Interviewer: The target is the bacterial cobalamin biosynthesis protein CbiX: MNALIVVAHGSRNKKSAQQVAALCQKISEKAQNKFDLVVHAFLQFASPLLGETIDDLVQRGARRVIVFPLFIAAGSHLLEDIPEAVETAGKTYPGVTFSITRHLGGIEALEDIIVHEVMTDVNFRE

The starting design is an 88-residue minibinder: GPPPLSPEAKKELAREILERAERYQAEFDAIAESSSDDSTRTLATIFAIEADAGISIAIDLLNQDDDDFSDDQIAQLELAWEILEAMQ

Predicted starting complex, target first:
């Protein structure tokens, strides 16, 4: 079973947590052929936490877990926290494959999306 | 290197971060609500989510009772500032 965890920082605003959950649902719909489960987790302030989410997925039979950090602006300390949690999980569950993607702000496709939006405004005359 | 910020200067920075993060959260939330473009709504939503994280960090820093920030709290202050900078 292949699982994706979308990790956000978290906040005390419940609307923010609902927005992350809704985004995860959209990702799940678009990626149905690649992942059996798409779930979300938080580093701080909101539930579920990343460690708890990993434990739950493994108990549910996940054998490959991919972690995607949903950050535009990610400080080095937050990027260290995710790798540390995943390293701990790898030691706890040696039969499970864990990997971490680039965070959202580090994906070149994001830059392409931004340029496209700017070019759409410039290209009104098309 | 340069001297570290005084405890008072660190708290003032946390207040500035809170004020600006609250403004950015409201602005991006409004963009997400008004945009007809799916990509723009998604990006604005993600910026608003991240601004909310900055708000929570700043509030916790302002509510602590100690005279100065610990090393972990200084790292949280820096993170909140990086969140704010990404939104300019």
């Amino acid at each position: 079973m292949n699982a994706l965890i979308v990790v956000a920082h978290g906040s005390r605003n419940k609307k923010s947590a609902q927005q992350v959950a809704a985004l995860c649902q959209k990702i799940s719909e678009k990626a149905q052929n690649k992942f059996d489960l798409v779930v979300h987790a938080f580093l701080q302030f909101a539930s579920p936490l990343l460690g708890e989410t990993i434990d739950d997925l493994v108990q549910r039979g996940a054998r490959r877990v991919i972690v995607f950090p949903l950050f535009i602006a990610a400080g080095s300390h937050l990027l260290e926290d995710i790798p540390e949690a995943v390293e701990t999980a790898g030691k706890t569950y040696p039969g499970v494959t864990f990997s971490i993607t680039r965070h959202l702000g580090g994906i070149e496709a994001l830059e392409d999306i931004i340029v496209h939006e700017v070019m759409t405004d410039v290209n009104f005359r098309e | 290197g340069p001297p570290p910020l005084s405890p008072e200067a660190k708290k003032e920075l946390a207040r500035e971060i809170l004020e600006r993060a609250e403004r950015y959260q409201a602005e991006f939330d409004a963009i997400a609500e008004s945009s007809s473009d799916d990509s723009t709504r998604t990006l604005a939503t993600i910026f608003a989510i991240e601004a909310d994280a900055g708000i929570s960090i700043a509030i916790d820093l302002l509510n602590q009772d100690d005279d100065d920030f610990s090393d972990d709290q200084i790292a949280q202050l820096e993170l909140a500032w990086e969140i704010l900078e990404a939104m300019q």

Where do they meet?

Designer: The binder's second helix lies across the target's loops around His9, Phe45 and Ile72 and the helix carrying Gln19 and Leu23, with the first and third helices alongside. The structures are computed, so every binding effect here is a prediction rather than a measurement. Each mutant is compared with the reference, the best design so far.

Interviewer: Briefly: phenylalanine in place of Ile83, and binding?

Designer: No real effect is predicted. Ile83, in the third helix, only grazes the target's Ala73. The ring reaches the target's Ile72, but the binder's Ala86 loses touch with Ala73, perhaps an even trade. Ile83 stays.

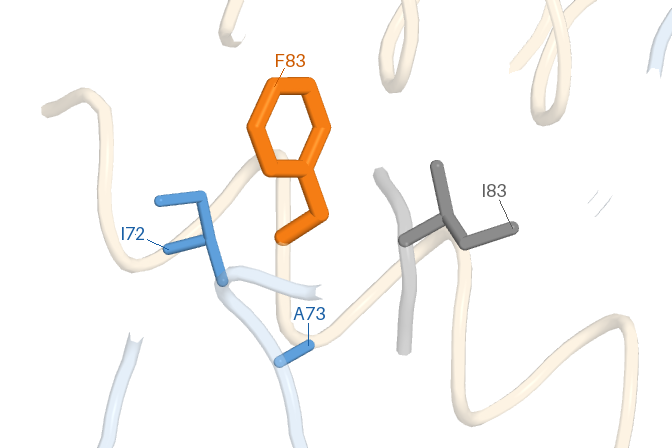
Phenylalanine in place of Ile83 near the target's Ile72 and Ala73, with the old side chain gray, the new one orange and target residues blue. Dashes in these pictures mark polar contacts in a single prediction; the text counts only contacts that most of the models share.

Interviewer: Could glycine in place of Asp60 boost affinity?

Designer: No, predicted binding falls sharply. Asp60, in the second helix, forms a salt bridge with the target's Arg12, and the mutant has no reliable placement on the target. Glycine removes the charge and tends to loosen helices, and either could be responsible.

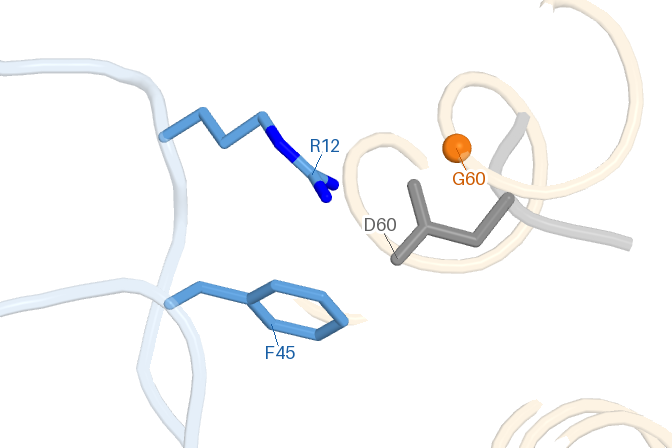
Glycine in place of Asp60, with the target's Arg12 and Phe45.

Interviewer: If we introduce glutamate in place of Asp38, should the binder improve?

Designer: No, expect no meaningful change. Either acid at this second-helix position just brushes the target's Lys26, so the extra length seems to buy nothing. The binder's Ile46 also slips off the target's Leu70, at no evident cost. The reference stands.

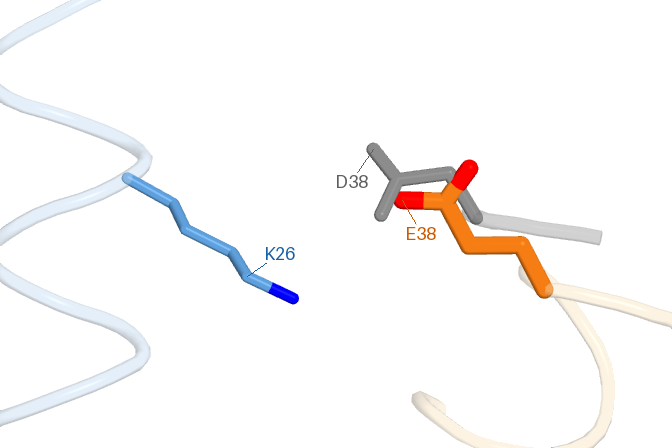
Glutamate in place of Asp38, with the target's Lys26.

Interviewer: Glutamate in place of Ile57 would impair recognition of the target. True?

Designer: True, severely so in the prediction. Ile57, in the second helix, rests against the target's His9 and Phe45, while the mutant finds no convincing binding position. Burying a charge against those rings probably costs too much lost hydration.

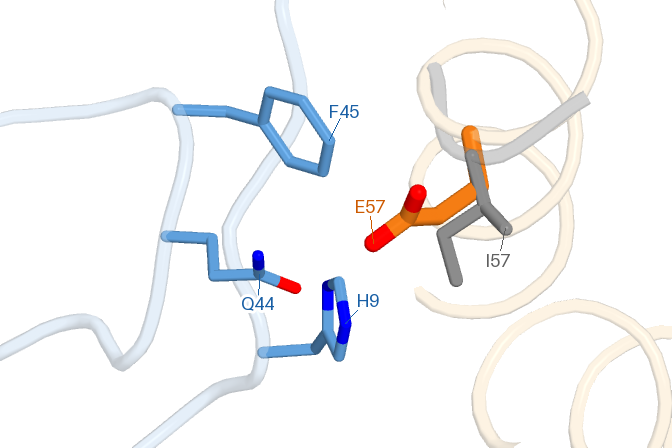
Glutamate in place of Ile57, with the target's His9, Gln44 and Phe45.

Interviewer: What does glutamate in place of Gln76 do to binding?

Designer: It impairs predicted binding. From the third helix, Gln76 hydrogen-bonds to the target's Gln44, whereas glutamate only skims Gln44 and His77, perhaps because it cannot donate a hydrogen bond. Elsewhere, the binder's Thr40 gains a bond to the target's Glu117, and its Ala86 leaves the target's Ala73.

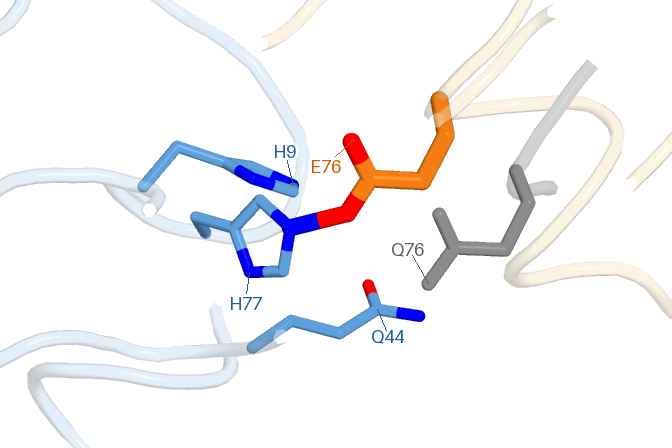
Glutamate in place of Gln76, with the target's His9, Gln44 and His77.

Interviewer: Could arginine in place of Asp52 strengthen binding?

Designer: No, the prediction is weaker binding. Asp52, in the second helix, sits against the target's Asn13 and Ser16 and hydrogen-bonds to Asn13. Arginine trades that bond for ones to the target's Ser11 and Gln19, and brings positive charge close to its Lys15. The lost bond and the repulsion may outweigh the gains, which include new bonds from the binder's Thr40 and Ser56.

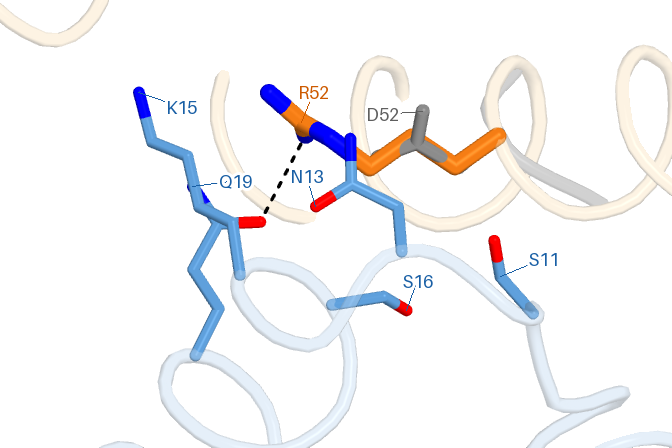
Arginine in place of Asp52, with the target's Ser11, Asn13, Lys15, Ser16 and Gln19.

Interviewer: With tyrosine in place of Phe47, should we expect a better binder?

Designer: Yes, improvement is expected, and this mutant becomes the reference. Both rings lean from the second helix onto the target's Ile72. The added hydroxyl might suit a partly exposed ring edge, but no new contact accounts for the gain.

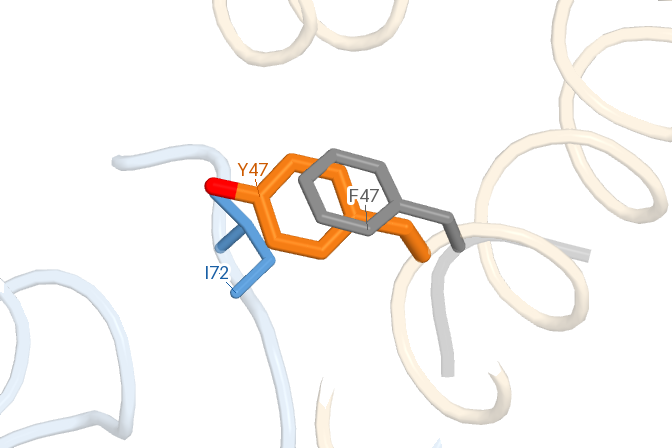
Tyrosine in place of Phe47, with the target's Ile72.

Interviewer: True or false: aspartate in place of Ser36 would impair recognition.

Designer: False; predicted recognition improves. Neither residue, in the loop before the second helix, makes lasting contact with the target, so the cause is unclear. Aspartate may steady the loop or the start of the helix. The reference now carries both Asp36 and Tyr47.

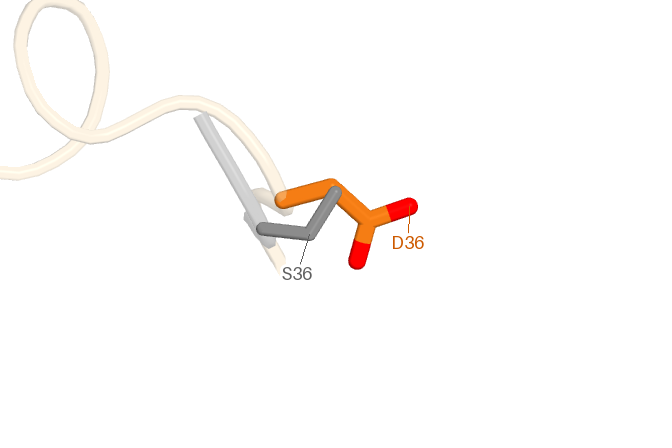
Aspartate in place of Ser36, with the old binder laid onto the new pose and no target residue close enough to draw.

Interviewer: Briefly: leucine in place of Glu82?

Designer: It greatly impairs predicted binding. Glu82, in the third helix, lightly touches the target's Ala73, Gly75 and Ser76, and leucine no longer reaches Ser76. The binder's Glu50 loses its bond to the target's Ala73 and its Ala86 leaves Ile72, although its Asp29 gains a bond to Gln19. I infer that leucine unsettles the fit along this target loop.

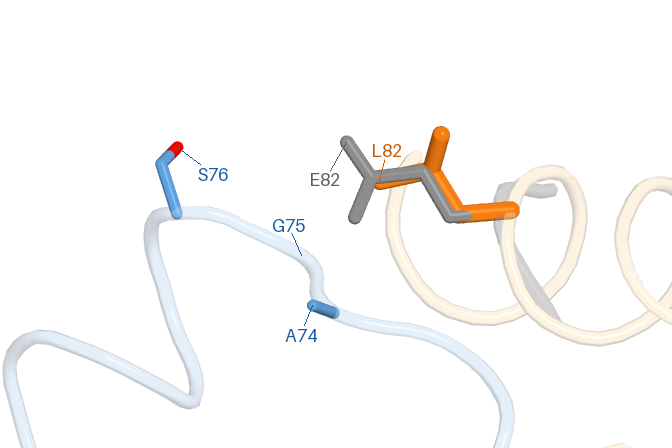
Leucine in place of Glu82, with the target's Ala74, Gly75 and Ser76.

Interviewer: Could serine in place of Asp37 boost affinity?

Designer: No, it likely reduces binding, by the models. In the starting design this loop aspartate lies near the target's like-charged Glu117, but in the reference it has no stable contact, and neither does serine. The contacts leave the decline unexplained.

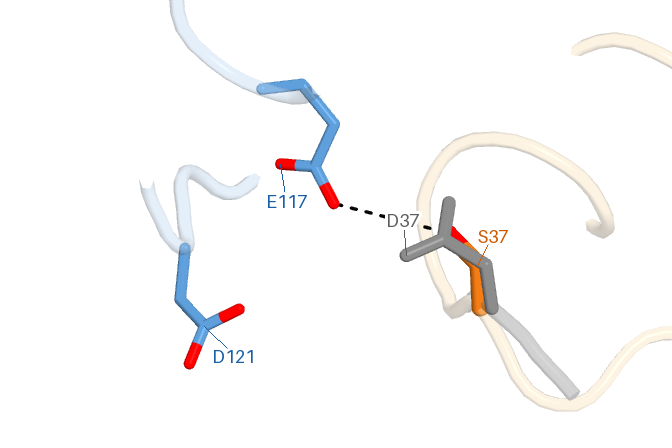
Serine in place of Asp37, with the target's Glu117 and Asp121.

Interviewer: If we put aspartate in place of Glu50, should binding improve?

Designer: No, expect a decline. Glu50, in the second helix, nestles against the target's Phe71 and Ile72 and accepts hydrogen bonds from the backbone of Ile72 and Ala73. Aspartate keeps the Phe71 contact and the Ile72 bond but loses the rest. It appears to be too short.

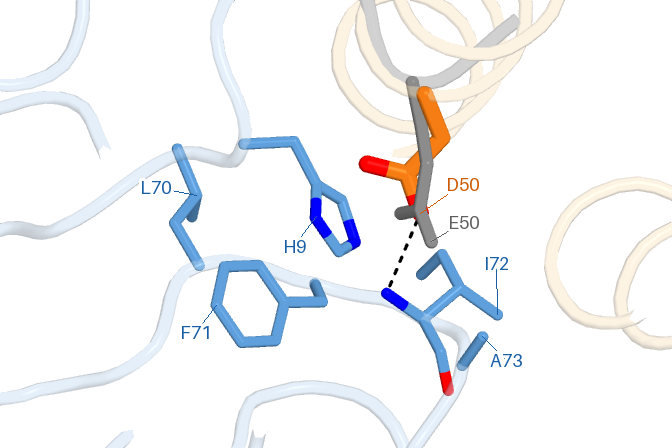
Aspartate in place of Glu50, with the target's Phe71, Ile72 and Ala73.

Interviewer: Phenylalanine in place of Ile46 would impair recognition. True?

Designer: True, and the predicted loss is large. Ile46 fits from the second helix into a hydrophobic patch formed by the target's Leu23, Leu70, Ile72 and Leu104. Phenylalanine keeps the leucines but loses Ile72. The patch seems to care about shape, and a broad, flat ring fills it differently from a compact, branched chain.

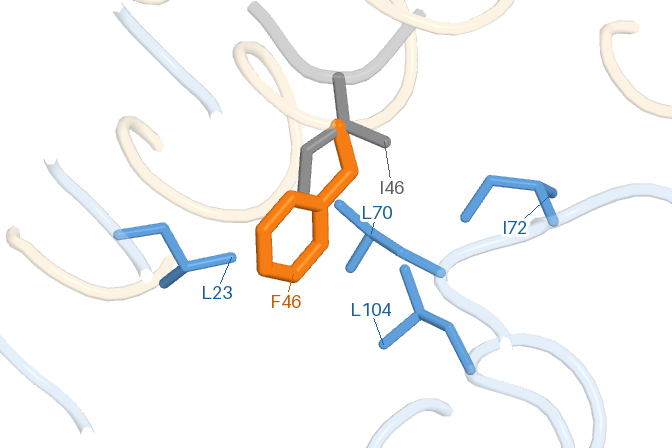
Phenylalanine in place of Ile46, with the target's Leu23, Leu70, Ile72 and Leu104.

Interviewer: How does serine in place of Ala44 affect binding?

Designer: It badly impairs it in the prediction, leaving no trustworthy arrangement of the complex. Ala44 has no regular contact with the target, so the interface offers no explanation. Serine is more polar and less helix-friendly, and may disturb the second helix or its fit within the binder.

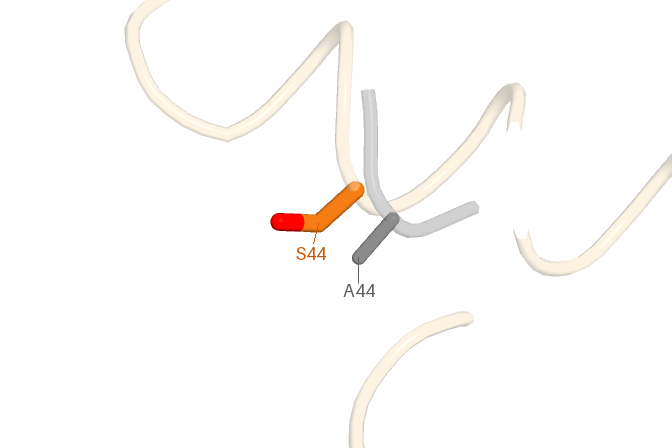
Serine in place of Ala44, with no target residue close enough to draw.

Interviewer: Could valine in place of Ala53 tighten binding?

Designer: No, modelled binding drops steeply. Both residues touch the target's His9 from the second helix, and valine gains no new partner. Its extra bulk may crowd a close fit, and its branching suits a helix less well.

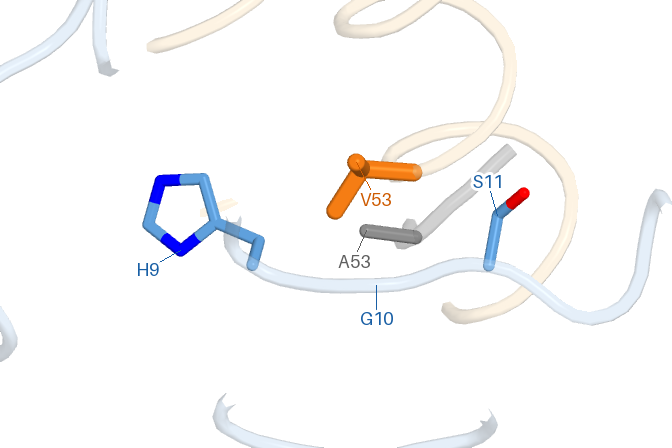
Valine in place of Ala53, with the target's His9, Gly10 and Ser11.

Interviewer: Should we expect improvement from alanine in place of Ser56?

Designer: No, expect a large decline. Ser56, in the second helix, lies against the target's Ser11 and Phe45 and hydrogen-bonds to the backbone of its Arg12. Alanine keeps the packing but lacks the hydroxyl for that bond, a likely cause. The binder's Ile57 and Ala86 also lose the target's Phe45 and Ile72, respectively, and new polar contacts from its Asp29, Asp38 and Asp52 do not appear to compensate.

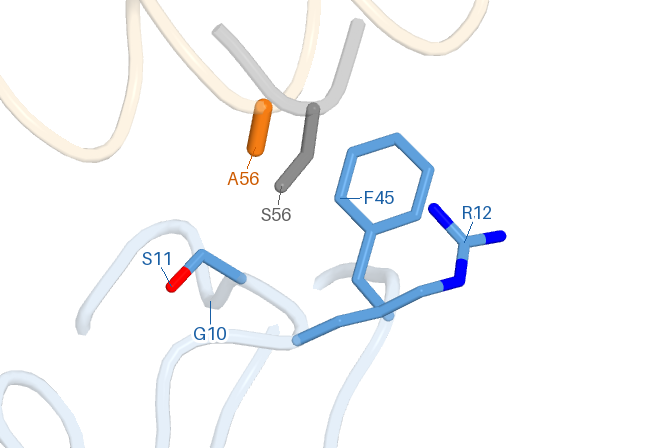
Alanine in place of Ser56, with the target's Ser11, Arg12 and Phe45.

Interviewer: Aspartate in place of Ser56 would impair recognition. Is that true?

Designer: True, predicted recognition suffers, though less than with alanine. Aspartate retains the backbone bond and the Phe45 contact, and even forms a salt bridge with the target's Arg12, but it loses Ser11. Together, these mutants suggest that the bond matters and that a small, neutral side chain makes it most comfortably.

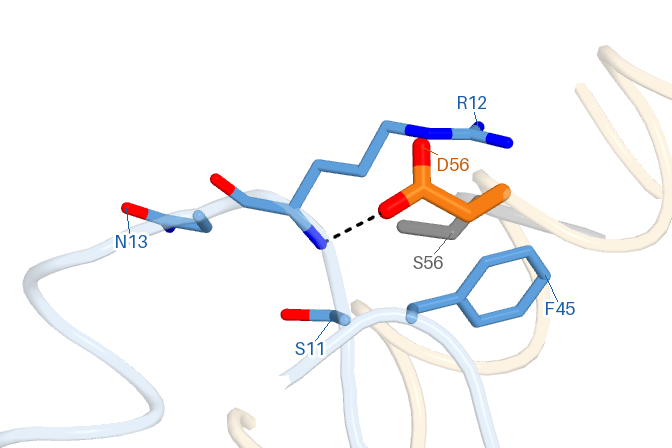
Aspartate in place of Ser56, with the target's Ser11, Arg12 and Phe45.

Interviewer: Briefly: serine in place of Ile49, and binding?

Designer: The prediction is much weaker binding. Ile49, in the second helix, covers the target's Gln19 and Val20. Serine scarcely reaches the target's Ser16 and Val20, and the binder's Ala86 comes away from Ile72. A small polar residue probably leaves this surface underfilled.

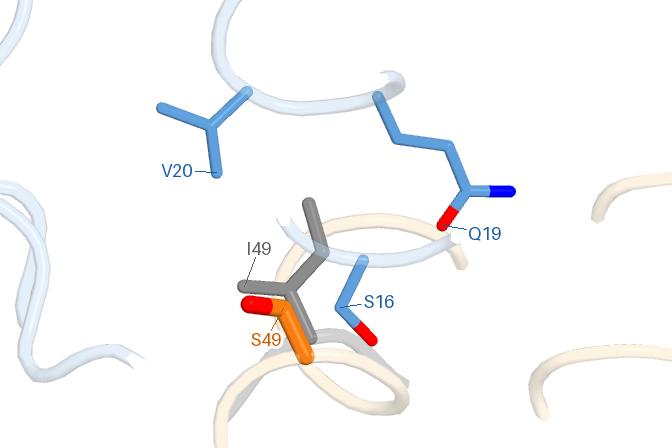
Serine in place of Ile49, with the target's Ser16, Gln19 and Val20.

Interviewer: Could glutamine in place of Glu50 boost affinity?

Designer: No, predicted affinity falls. Glutamine still lies against the target's Phe71 and Ile72, but bonds to the backbone of Leu70 instead of Ile72 and Ala73. Given the aspartate result, this loop seems to need both glutamate's reach and its carboxylate, which suits backbone NH groups.

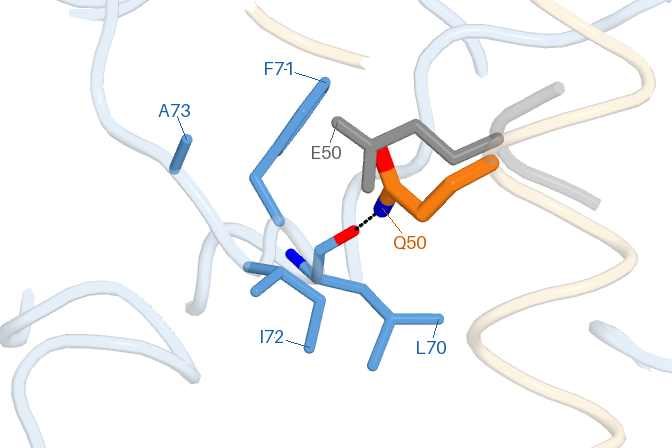
Glutamine in place of Glu50, with the target's Leu70, Phe71, Ile72 and Ala73.

Interviewer: If we introduce leucine in place of Asp52, should the binder improve?

Designer: No, expect a severe decline, with no dependable docking onto the target. Leucine is about aspartate's size but cannot hydrogen-bond to the target's Asn13. Arginine loses that bond too, so a short hydrogen-bond acceptor appears to suit this polar spot.

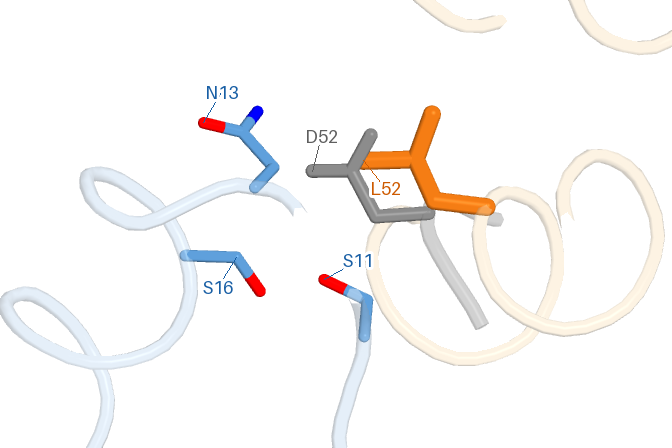
Leucine in place of Asp52, with the mutant laid onto the earlier design's pose beside the target's Ser11, Asn13 and Ser16.

Interviewer: Which design comes out best overall?

Designer: The one with tyrosine in place of Phe47 and aspartate in place of Ser36. It is predicted to bind far better than the start, with a confidently modelled interface. Its sequence is: GPPPLSPEAKKELAREILERAERYQAEFDAIAESSDDDSTRTLATIYAIEADAGISIAIDLLNQDDDDFSDDQIAQLELAWEILEAMQ

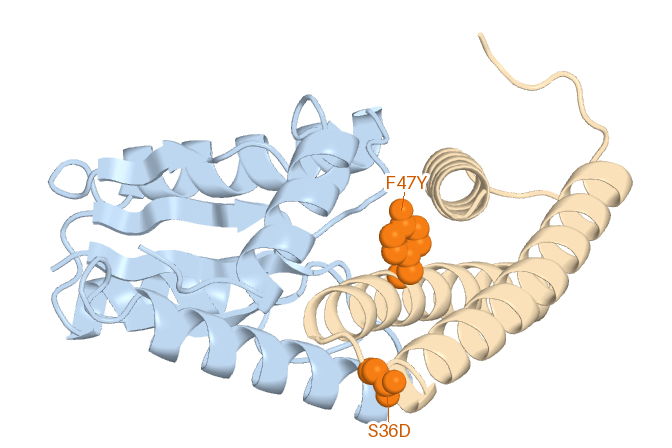
The final complex, with the target pale blue, the binder pale orange and the side chains that differ from the start as orange spheres.

Interviewer: What does this target want from a binder?

Designer: The predictions favor an interface carried by the second helix. Its hydrophobic part uses Ile46 in the target's leucine patch, Ile49 over Val20, Ile57 against His9 and Phe45, a small Ala53 at His9, and Tyr47 on Ile72. Its polar part needs Glu50 for the target's Ile72 and Ala73 backbone, Asp52 for Asn13, Ser56 for the Arg12 backbone and Asp60 for Arg12's charge.

Around that helix, they favor the binder's Gln76 facing the target's Gln44, and Glu82 over leucine. The binder's Asp29 and Glu33 pair with the target's Lys15, though neither is varied here. Asp36, Asp37 and Ala44 are preferred without steady target contact, while positions 38 and 83 tolerate the mutations tried.

The models argue against extra bulk at binder positions 46 and 53, polar replacements at 49 and 57, positive charge near the target's Lys15, and giving up the hydrogen bonds to its loops, even for new contacts nearby.